# Tuning a nanobody against a Burkholderia heavy-metal-associated domain

The starting design was a nanobody (VHH) modelled against a heavy-metal-associated domain-containing protein from Burkholderia ubonensis. All structures and effects described here came from computational prediction rather than measurement, and may not reflect real binding.

Target sequence: MGCQLDCDCRRNRSRRPDRTQLTGVVHTDRIEFTVVGAGKIHCSGCEARIRFALERLSGVQTVAADAKTQRVTVTFDPARLTPDQMQETLKEMGFDMGVLS

Starting nanobody: QVQLQESGGGLVQAGGSLRLSCAASGTIENVNLEGWYRQAPGKEREFVAAIIRFRRPYYADSVKGRFTISRDNAKNTVYLQMNSLKPEDTAVYYCAVNLFDLESGTLEEYWGQGTQVTVSS

Modelled complex:
């Protein structure tokens, strides 16, 4: 394994959820986070952990996490979820994140 | 290649102030983050402060209200103003920059050599 620190890559691989289809009026924002803390996204295991954790939050539509770019991109319903809630979830996992865009 | 040179560290009494500088040389394109990190003896390196894409500053909780990160675009230099210093702030301070490399599609990270800050009581 090349993964260390906070990711524990020996666990089963996260199954990406199927895309979620929304009907009617869709209010969607996109936010991009980057790691500011010393704890980096190291491998696909860390990426999967991040996706799994954020996808459980009410209002999340899609999540992408990328160790190569140290970015986490989320599309979400801004009426149900705030950037602060996502940042706090990531911080609890050991990732200090800042808003990139 | 980017090279980073820290300066401004030293010995200061508690309650004092220091200003660290991190001068970057080389080609600086597609900046993602410029930041300060610190490592005290026997501890892991920890986040102190960062500027994302020349805009938004972020701070560790332990330094909020006392430290200020800023940037001089003309000099390609990042500063860390440290006020109200405490013995707990004693550490080697490192600046780091990460850039998005369009050719490789990866984030490339560069570190300075570190500068010692010692806060005596």
């Amino acid at each position: 394994m090349g993964c260390q620190l906070d990711c524990d890559c020996r666990r089963n691989r996260s199954r990406r959820p199927d895309r979620t289809q929304l009907t009617g009026v869709v209010h969607t924002d996109r936010i991009e986070f980057t790691v500011v803390g010393a704890g980096k996204i190291h491998c696909s295991g860390c990426e999967a952990r991040i996706r799994f954790a954020l996808e459980r939050l009410s209002g999340v539509q899609t999540v992408a996490a990328d160790a190569k770019t140290q970015r986490v991109t989320v599309t979400f319903d801004p009426a149900r979820l705030t950037p602060d809630q996502m940042q706090e979830t990531l911080k609890e996992m050991g990732f200090d994140m800042g808003v990139l865009s | 290649q980017v090279q980073l040179q820290e300066s401004g560290g030293g010995l200061v009494q508690a309650g004092g102030s220091l200003r660290l500088s991190c001068a970057a040389s080389g080609t600086i394109e597609n900046v993602n983050l410029e930041g300060w990190y610190r490592q005290a003896p026997g501890k892991e390196r920890e986040f102190v402060a960062a500027i994302i894409r020349f805009r938004r500053p972020y701070y560790a909780d332990s330094v909020k209200g006392r430290f200020t990160i800023s940037r001089d675009n003309a000099k390609n230099t990042v500063y860390l103003q440290m006020n109200s210093l405490k013995p707990e702030d004693t550490a080697v301070y490192y600046c780091a920059v990460n850039l998005f490399d369009l050719e490789s599609g990866t984030l490339e990270e560069y570190w300075g050599q570190g500068t010692q800050v010692t806060v005596s009581s």

Residues are numbered sequentially along each chain, not by an antibody scheme. The nanobody gathered Leu33, Tyr37, Phe47, Ala50 and Ile52 around the target's Val36, while CDR2 lay along the target strand from Gly98 to Leu100. CDR3 reached the target's Lys68, Thr69 and Gln70. Salt bridges joined the binder's Asp61 and Glu109 to the target's Lys91 and Lys40, respectively.

Each step was compared with the parent sequence, meaning the best design up to that point.

## Step 1: Gly105→Asp

With Gly105→Asp engineered into CDR3, the target was predicted to find the binder an essentially unchanged partner. Glycine had only grazed the target's Lys68 and Thr69. Aspartate put a negative charge near the target's Asp66, apparently at little cost, and was not kept.

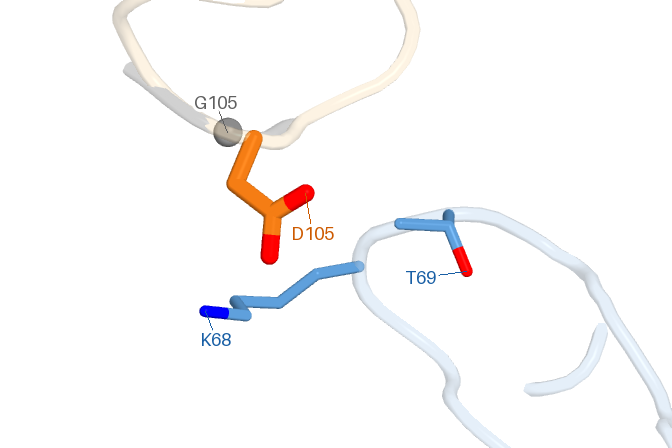
Gly105→Asp beside target Lys68 and Thr69, with the old side chain gray, the new one orange and target residues blue. Dashes in these pictures mark polar contacts in a single prediction; some don't hold up in repeat predictions, and the text doesn't count them.

## Step 2: Tyr58→Arg

For the Tyr58→Arg variant, predicted affinity declined sharply. This CDR2 tyrosine had rested on the target's Gly98 and hydrogen-bonded to the Val99 backbone. With arginine, no reliable complex emerged, perhaps because a flexible chain could not replace a flat ring tipped with a hydroxyl. Tyrosine stayed.

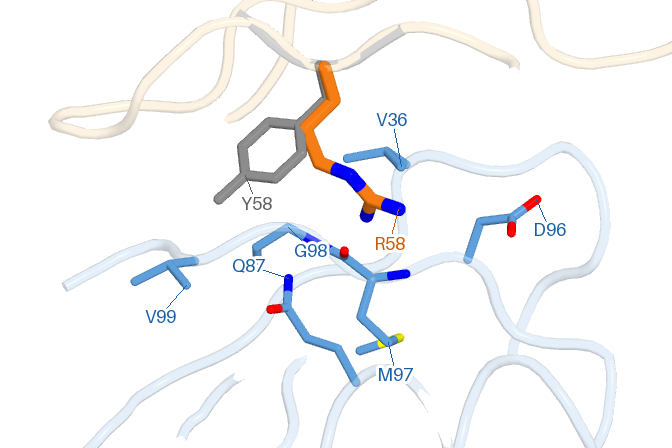
Tyr58→Arg overlaid on the parent's pose, near target Gly98 and Val99.

## Step 3: Leu33→Tyr/Thr106→Tyr/Glu109→Ala

The Leu33→Tyr/Thr106→Tyr/Glu109→Ala combination greatly reduced predicted affinity and was dropped. CDR1's Leu33 had touched the target's Val36, while in CDR3, Thr106 had leaned on target Lys68 and Glu109 had paired with target Lys40. The variant had no dependable placement, and added bulk could not be separated from lost charge as the cause.

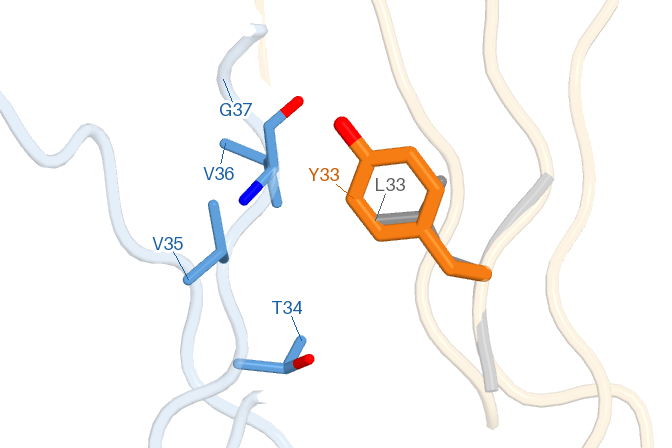
Leu33→Tyr overlaid on the parent's pose, near target Thr34 through Gly37.

## Step 4: Leu107→Phe

Given Leu107→Phe, the binder was expected to be a far looser partner. This CDR3 leucine had shared a backbone hydrogen bond with the target's Lys68 and nestled against Thr69 and Gln70. Phenylalanine left the docking uncertain, suggesting that a rigid ring fitted less well than a branched chain. Leucine remained.

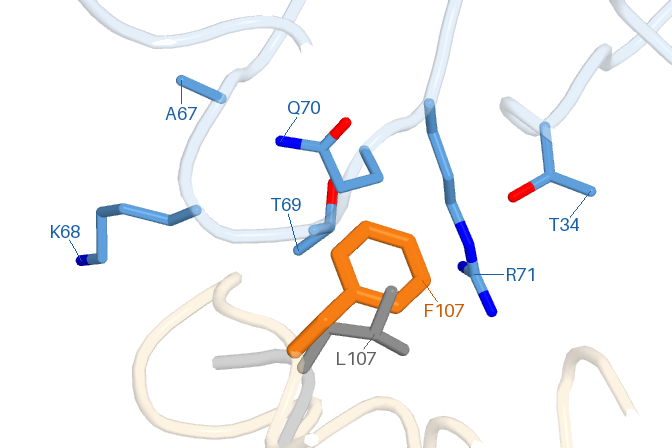
Leu107→Phe overlaid on the parent's pose, near target Lys68, Thr69 and Gln70.

## Step 5: Arg56→Ala

For Arg56→Ala, computed affinity fell steeply, and the variant was discarded. The CDR2 arginine had only brushed the target's Val99, yet without it the model could not settle on a complex. So light a contact did not explain the loss.

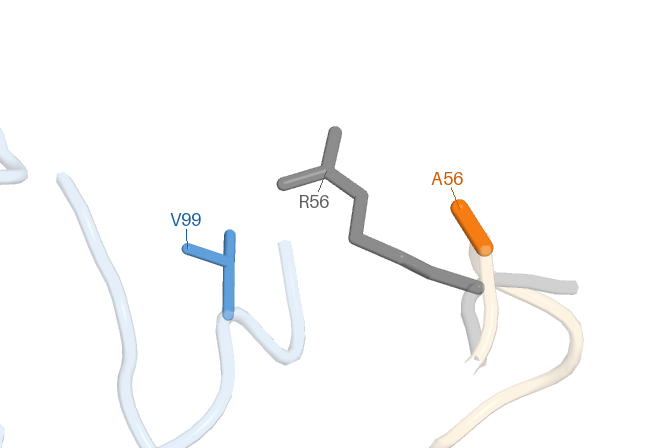
Arg56→Ala overlaid on the parent's pose, beside target Val99.

## Step 6: Ala50→Thr/Ile52→Tyr/Phe100→Tyr

Together, Ala50→Thr/Ile52→Tyr/Phe100→Tyr sharply reduced predicted affinity. CDR2's Ala50 and Ile52 had both met the target's Val36, with Ile52 also reaching Thr34 and Gly98 through Leu100. CDR3's Phe100 had rested on target Thr69. All three became larger and more polar, possibly crowding the interface. No convincing arrangement resulted, and the parent sequence stood.

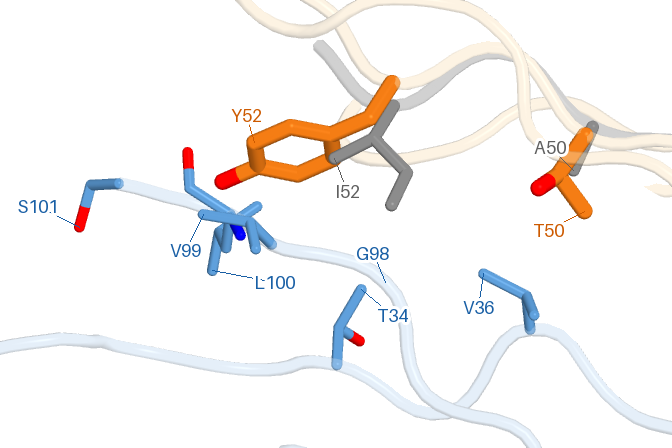
Ile52→Tyr/Ala50→Thr overlaid on the parent's pose, near target Thr34, Val36 and Gly98 through Ser101.

## Step 7: Ile52→Val

With Ile52→Val, the target was predicted to find the binder a tighter partner. Valine, one carbon smaller, kept the packing on the target's Thr34 and Leu100 but gave up that on Val36, Gly98 and Val99. The binder's framework Phe47 also gained contact with target Asp96. The smaller side chain may have let the surfaces settle together more comfortably. This became the parent sequence.

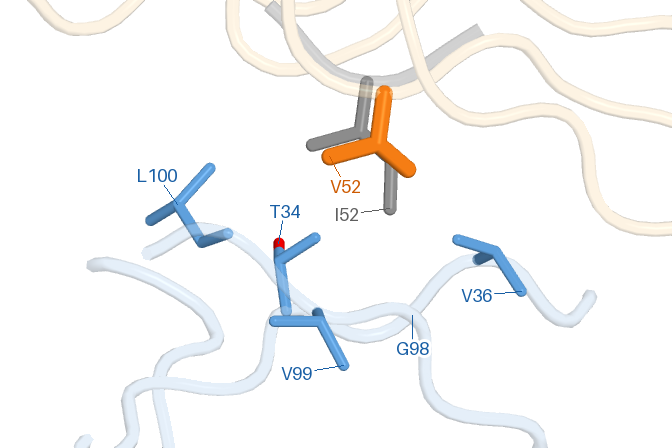
Ile52→Val among target Thr34, Val36, Gly98, Val99 and Leu100.

## Step 8: Gly105→Thr

For the Gly105→Thr variant, predicted affinity held steady. Like glycine, threonine merely skimmed the target's Lys68 and Thr69, suggesting that this CDR3 position lay at the interface's edge. It was not adopted.

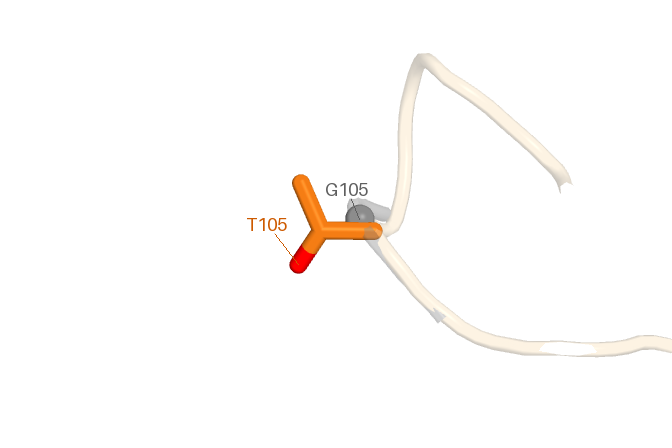
Gly105→Thr, with no target residue close enough to draw.

## Step 9: Gly105→Asp

On the Val52 parent, Gly105→Asp was roughly neutral for predicted affinity. This time aspartate turned a glancing contact into a salt bridge with the target's Lys68, but the binder's Leu107 lost its backbone hydrogen bond to that same lysine. Gain and loss may have cancelled, and glycine stayed.

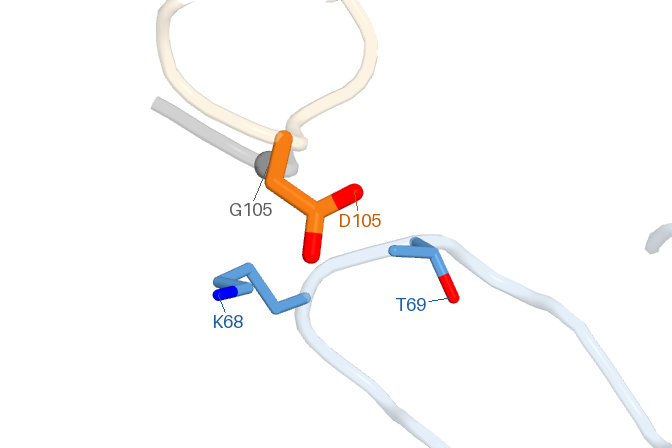
Gly105→Asp beside target Lys68 and Thr69.

## Step 10: Arg56→Asp/Tyr58→Asp/Phe100→His

Carrying Arg56→Asp/Tyr58→Asp/Phe100→His, the binder was expected to be a much looser partner. In this parent, Arg56 and Tyr58 both hydrogen-bonded to the target's Val99 backbone, while Phe100 touched target Thr69. Short aspartates probably could not replace those CDR2 bonds, although no substitution was isolated. The variant lacked a trustworthy docking and was set aside.

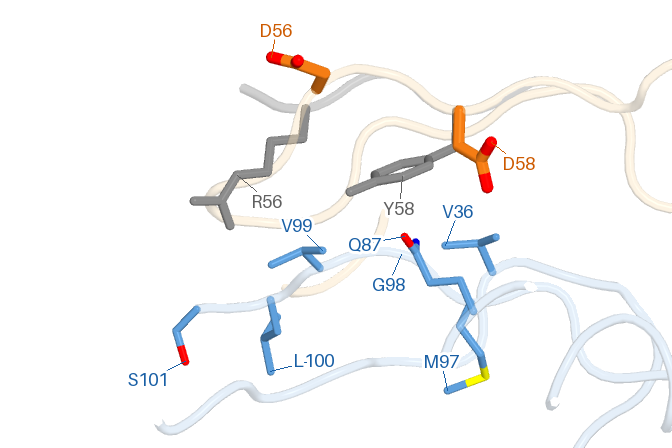
Tyr58→Asp/Arg56→Asp overlaid on the parent's pose, near target Met97 through Ser101.

## Step 11: Arg53→Asp

For Arg53→Asp, computed affinity barely moved. The CDR2 arginine had lain against the target's Leu100, which aspartate only brushed. Elsewhere, the binder's Glu109 regained its lapsed salt bridge to target Lys40. Tolerance of a charge reversal suggested that position 53 contributed little, and the parent sequence was retained.

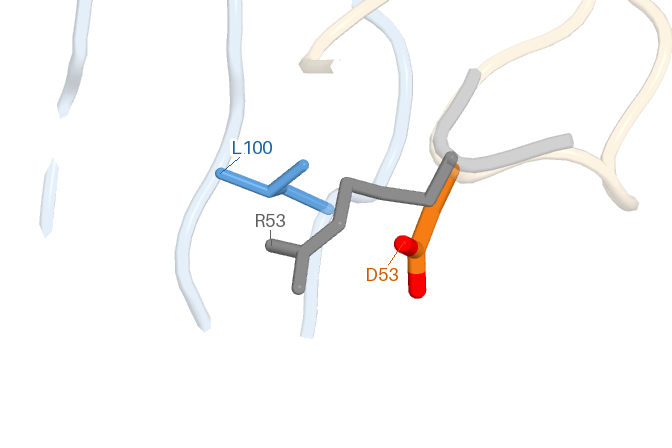
Arg53→Asp beside target Leu100.

## Step 12: Ala50→Leu/Arg56→Met/Gly105→Trp

The Ala50→Leu/Arg56→Met/Gly105→Trp combination cut predicted affinity heavily and was not kept. It added bulk where Ala50 had met the target's Val36, removed the arginine group that could bond to target Val99, and put a large ring where Gly105 had skimmed target Lys68 and Thr69. Any of these might explain why no clear binding mode emerged.

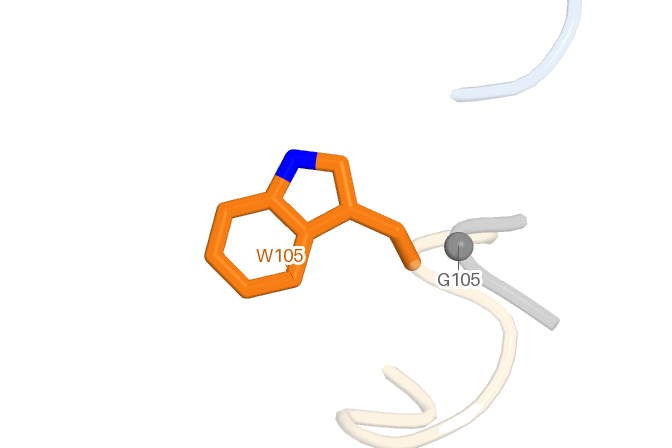
Gly105→Trp overlaid on the parent's pose, with no target residue close enough to draw.

## Step 13: Tyr58→Leu

With Tyr58→Leu, the target was predicted to find the binder a far looser partner. Leucine offered neither a flat ring for the target's Gly98 nor a hydroxyl for the Val99 backbone, and the complex became uncertain. Hydrophobicity alone seemed insufficient, so tyrosine stayed.

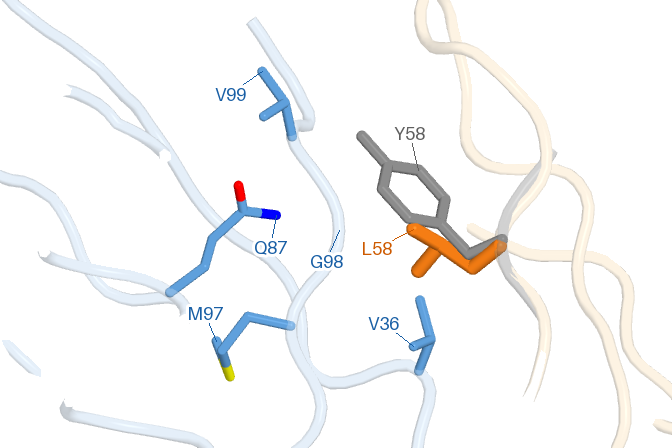
Tyr58→Leu overlaid on the parent's pose, near target Gly98 and Val99.

## Step 14: Asn32→Ile

For the Asn32→Ile variant, predicted affinity improved. This CDR1 position traded a hydrogen bond to the target's Thr34 for packing against both Thr34 and Leu100. The binder's Glu109 recovered its salt bridge to target Lys40, while its Phe100 eased off target Thr69. Covering nonpolar surface was plausibly worth more than a hydrogen bond that water could also supply. This became the parent sequence.

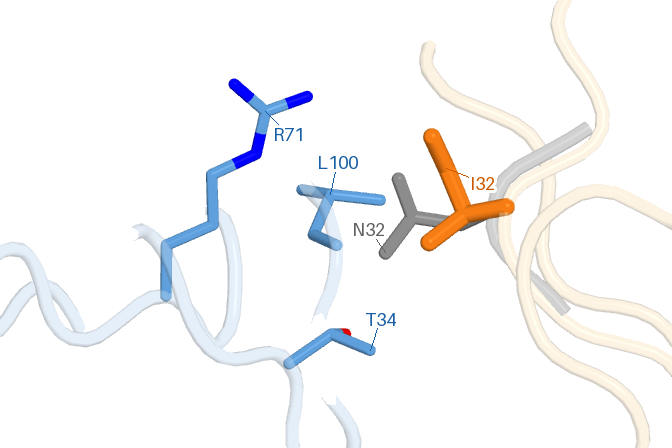
Asn32→Ile among target Thr34, Arg71 and Leu100.

## Step 15: Leu33→Phe/Val52→Phe/Arg56→Lys

Combined, Leu33→Phe/Val52→Phe/Arg56→Lys greatly reduced predicted affinity, leaving no reliable complex. Rings replaced the aliphatic side chains that had met the target's Val36, Thr34 and Leu100, and lysine kept arginine's charge without its geometry for bonding to target Val99. Crowding or a lost bond could have been responsible. None was carried forward.

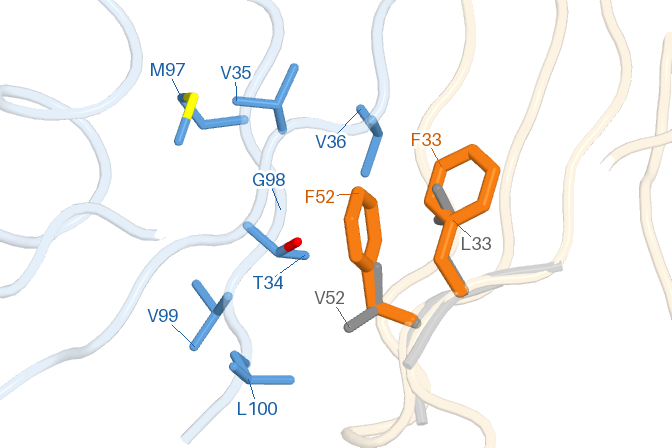
Val52→Phe/Leu33→Phe overlaid on the parent's pose, near target Thr34, Val36 and Leu100.

## Step 16: Arg53→Gly/Phe100→His/Gly105→Asp

Given Arg53→Gly/Phe100→His/Gly105→Asp, the binder was expected to be a tighter partner. Phe100 had only grazed the target's Thr69 and Arg71, whereas histidine, whose ring can accept a hydrogen bond, both bonded to Arg71 and lay against it. Gly53 gave up most contact with target Leu100, Asp105 sat near the like-charged target Asp66, and the binder's Tyr37 lost its packing on target Ala38.

Histidine was a plausible contributor, but it was never tested alone and had also appeared in step 10. All three substitutions entered the parent sequence.

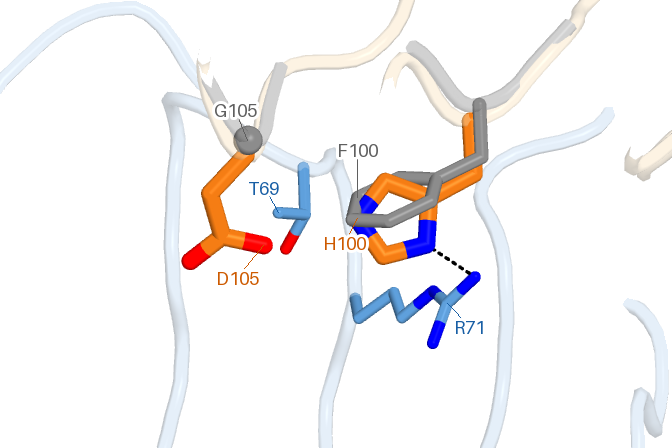
Phe100→His/Gly105→Asp with target Thr69 and Arg71.

## Step 17: Leu33→Ile/Ser104→Gly/Asp105→His

For Leu33→Ile/Ser104→Gly/Asp105→His, computed affinity declined. Ile33 kept the contact with the target's Val36 and added Thr34, but the binder's Ile32 lost its own hold on Thr34. In CDR3, Gly104 and His105 made only glancing contacts, and the like-charge pairing with target Asp66 disappeared. The binder's Tyr37 and Phe47 gained packing, so the contacts gave no clear explanation. The parent sequence stood.

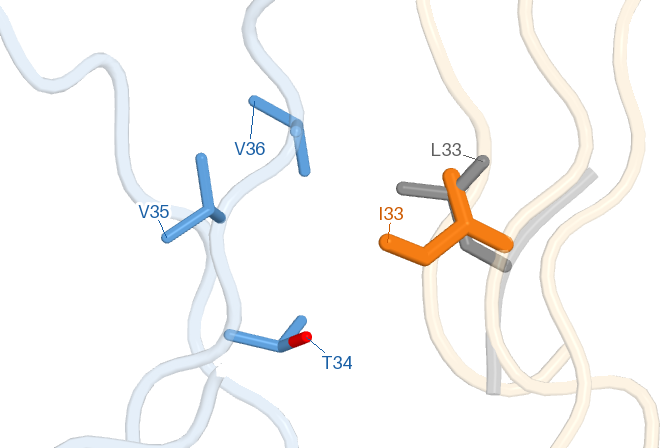
Leu33→Ile beside target Thr34, Val35 and Val36.

## Step 18: Ser104→Leu

The Ser104→Leu substitution was about neutral for predicted affinity. This CDR3 serine had brushed the target's Lys68, while leucine found no lasting contact, probably facing solvent. The binder's Ala50 also lost its packing on target Val36, without evident cost. Serine was retained.

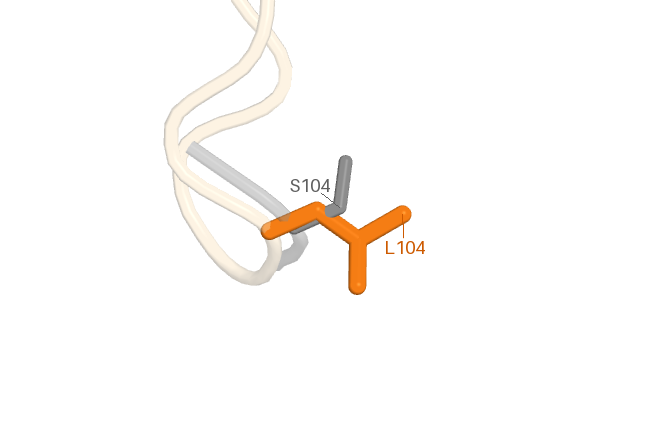
Ser104→Leu, with no target residue close enough to draw.

## Step 19: Leu107→Phe

With Leu107→Phe on this parent, the target was predicted to find the binder a looser partner. Phenylalanine kept the backbone bond to the target's Lys68 and the packing on Thr69 and Gln70, and also reached Lys40. The binder's Tyr37 regained target Ala38, and its Asp105 no longer sat near target Asp66. These changes did not explain the decline, though its direction matched step 4. Leucine stayed.

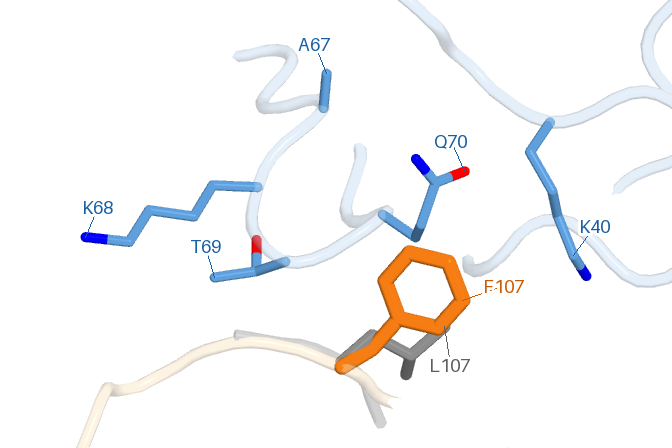
Leu107→Phe among target Lys40 and Ala67 through Gln70.

## What the predictions favored

The best design came from step 16 and carried Asn32→Ile/Ile52→Val/Arg53→Gly/Phe100→His/Gly105→Asp. It had a confidently modelled interface and was predicted to bind far better than the starting design.

Final nanobody: QVQLQESGGGLVQAGGSLRLSCAASGTIENVILEGWYRQAPGKEREFVAAIVGFRRPYYADSVKGRFTISRDNAKNTVYLQMNSLKPEDTAVYYCAVNLHDLESDTLEEYWGQGTQVTVSS

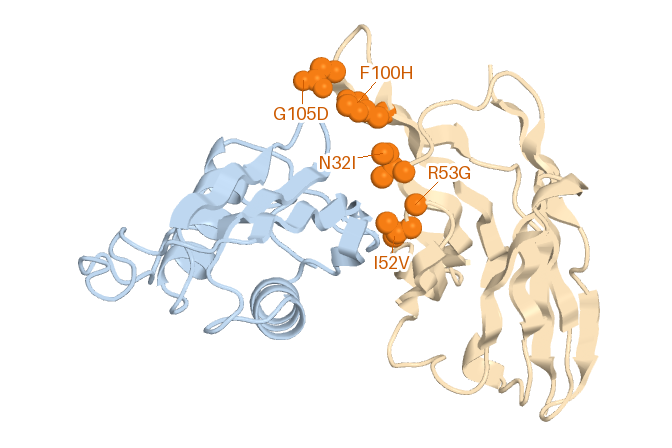
The final complex, with the target pale blue, the binder pale orange and side chains differing from the start as orange spheres.

The predictions favored compact aliphatic side chains, Ile32 and Val52, over the target's Thr34 and Leu100. The binder's Leu33, Phe47 and Ala50 surrounded target Val36, with Tyr37 bonding to its backbone. The target's Val99 backbone called for hydrogen-bond donors, supplied by Arg56 and Tyr58, and every variant that replaced either fared much worse.

In CDR3, the predictions preferred leucine at 107 against the target's Lys68 to Gln70, and the best design paired His100 with target Arg71. The acidic Asp61 and Glu109 matched the target's Lys91 and Lys40, though neither was tested alone. Binder positions 53, 104 and 105 appeared permissive.

The predictions argued against replacing Arg56 or Tyr58, against phenylalanine at 107 and, less certainly because these came only in combinations, against bulkier side chains at 33, 50 and 52. This target appeared to reward a comfortable fit more than extra contact.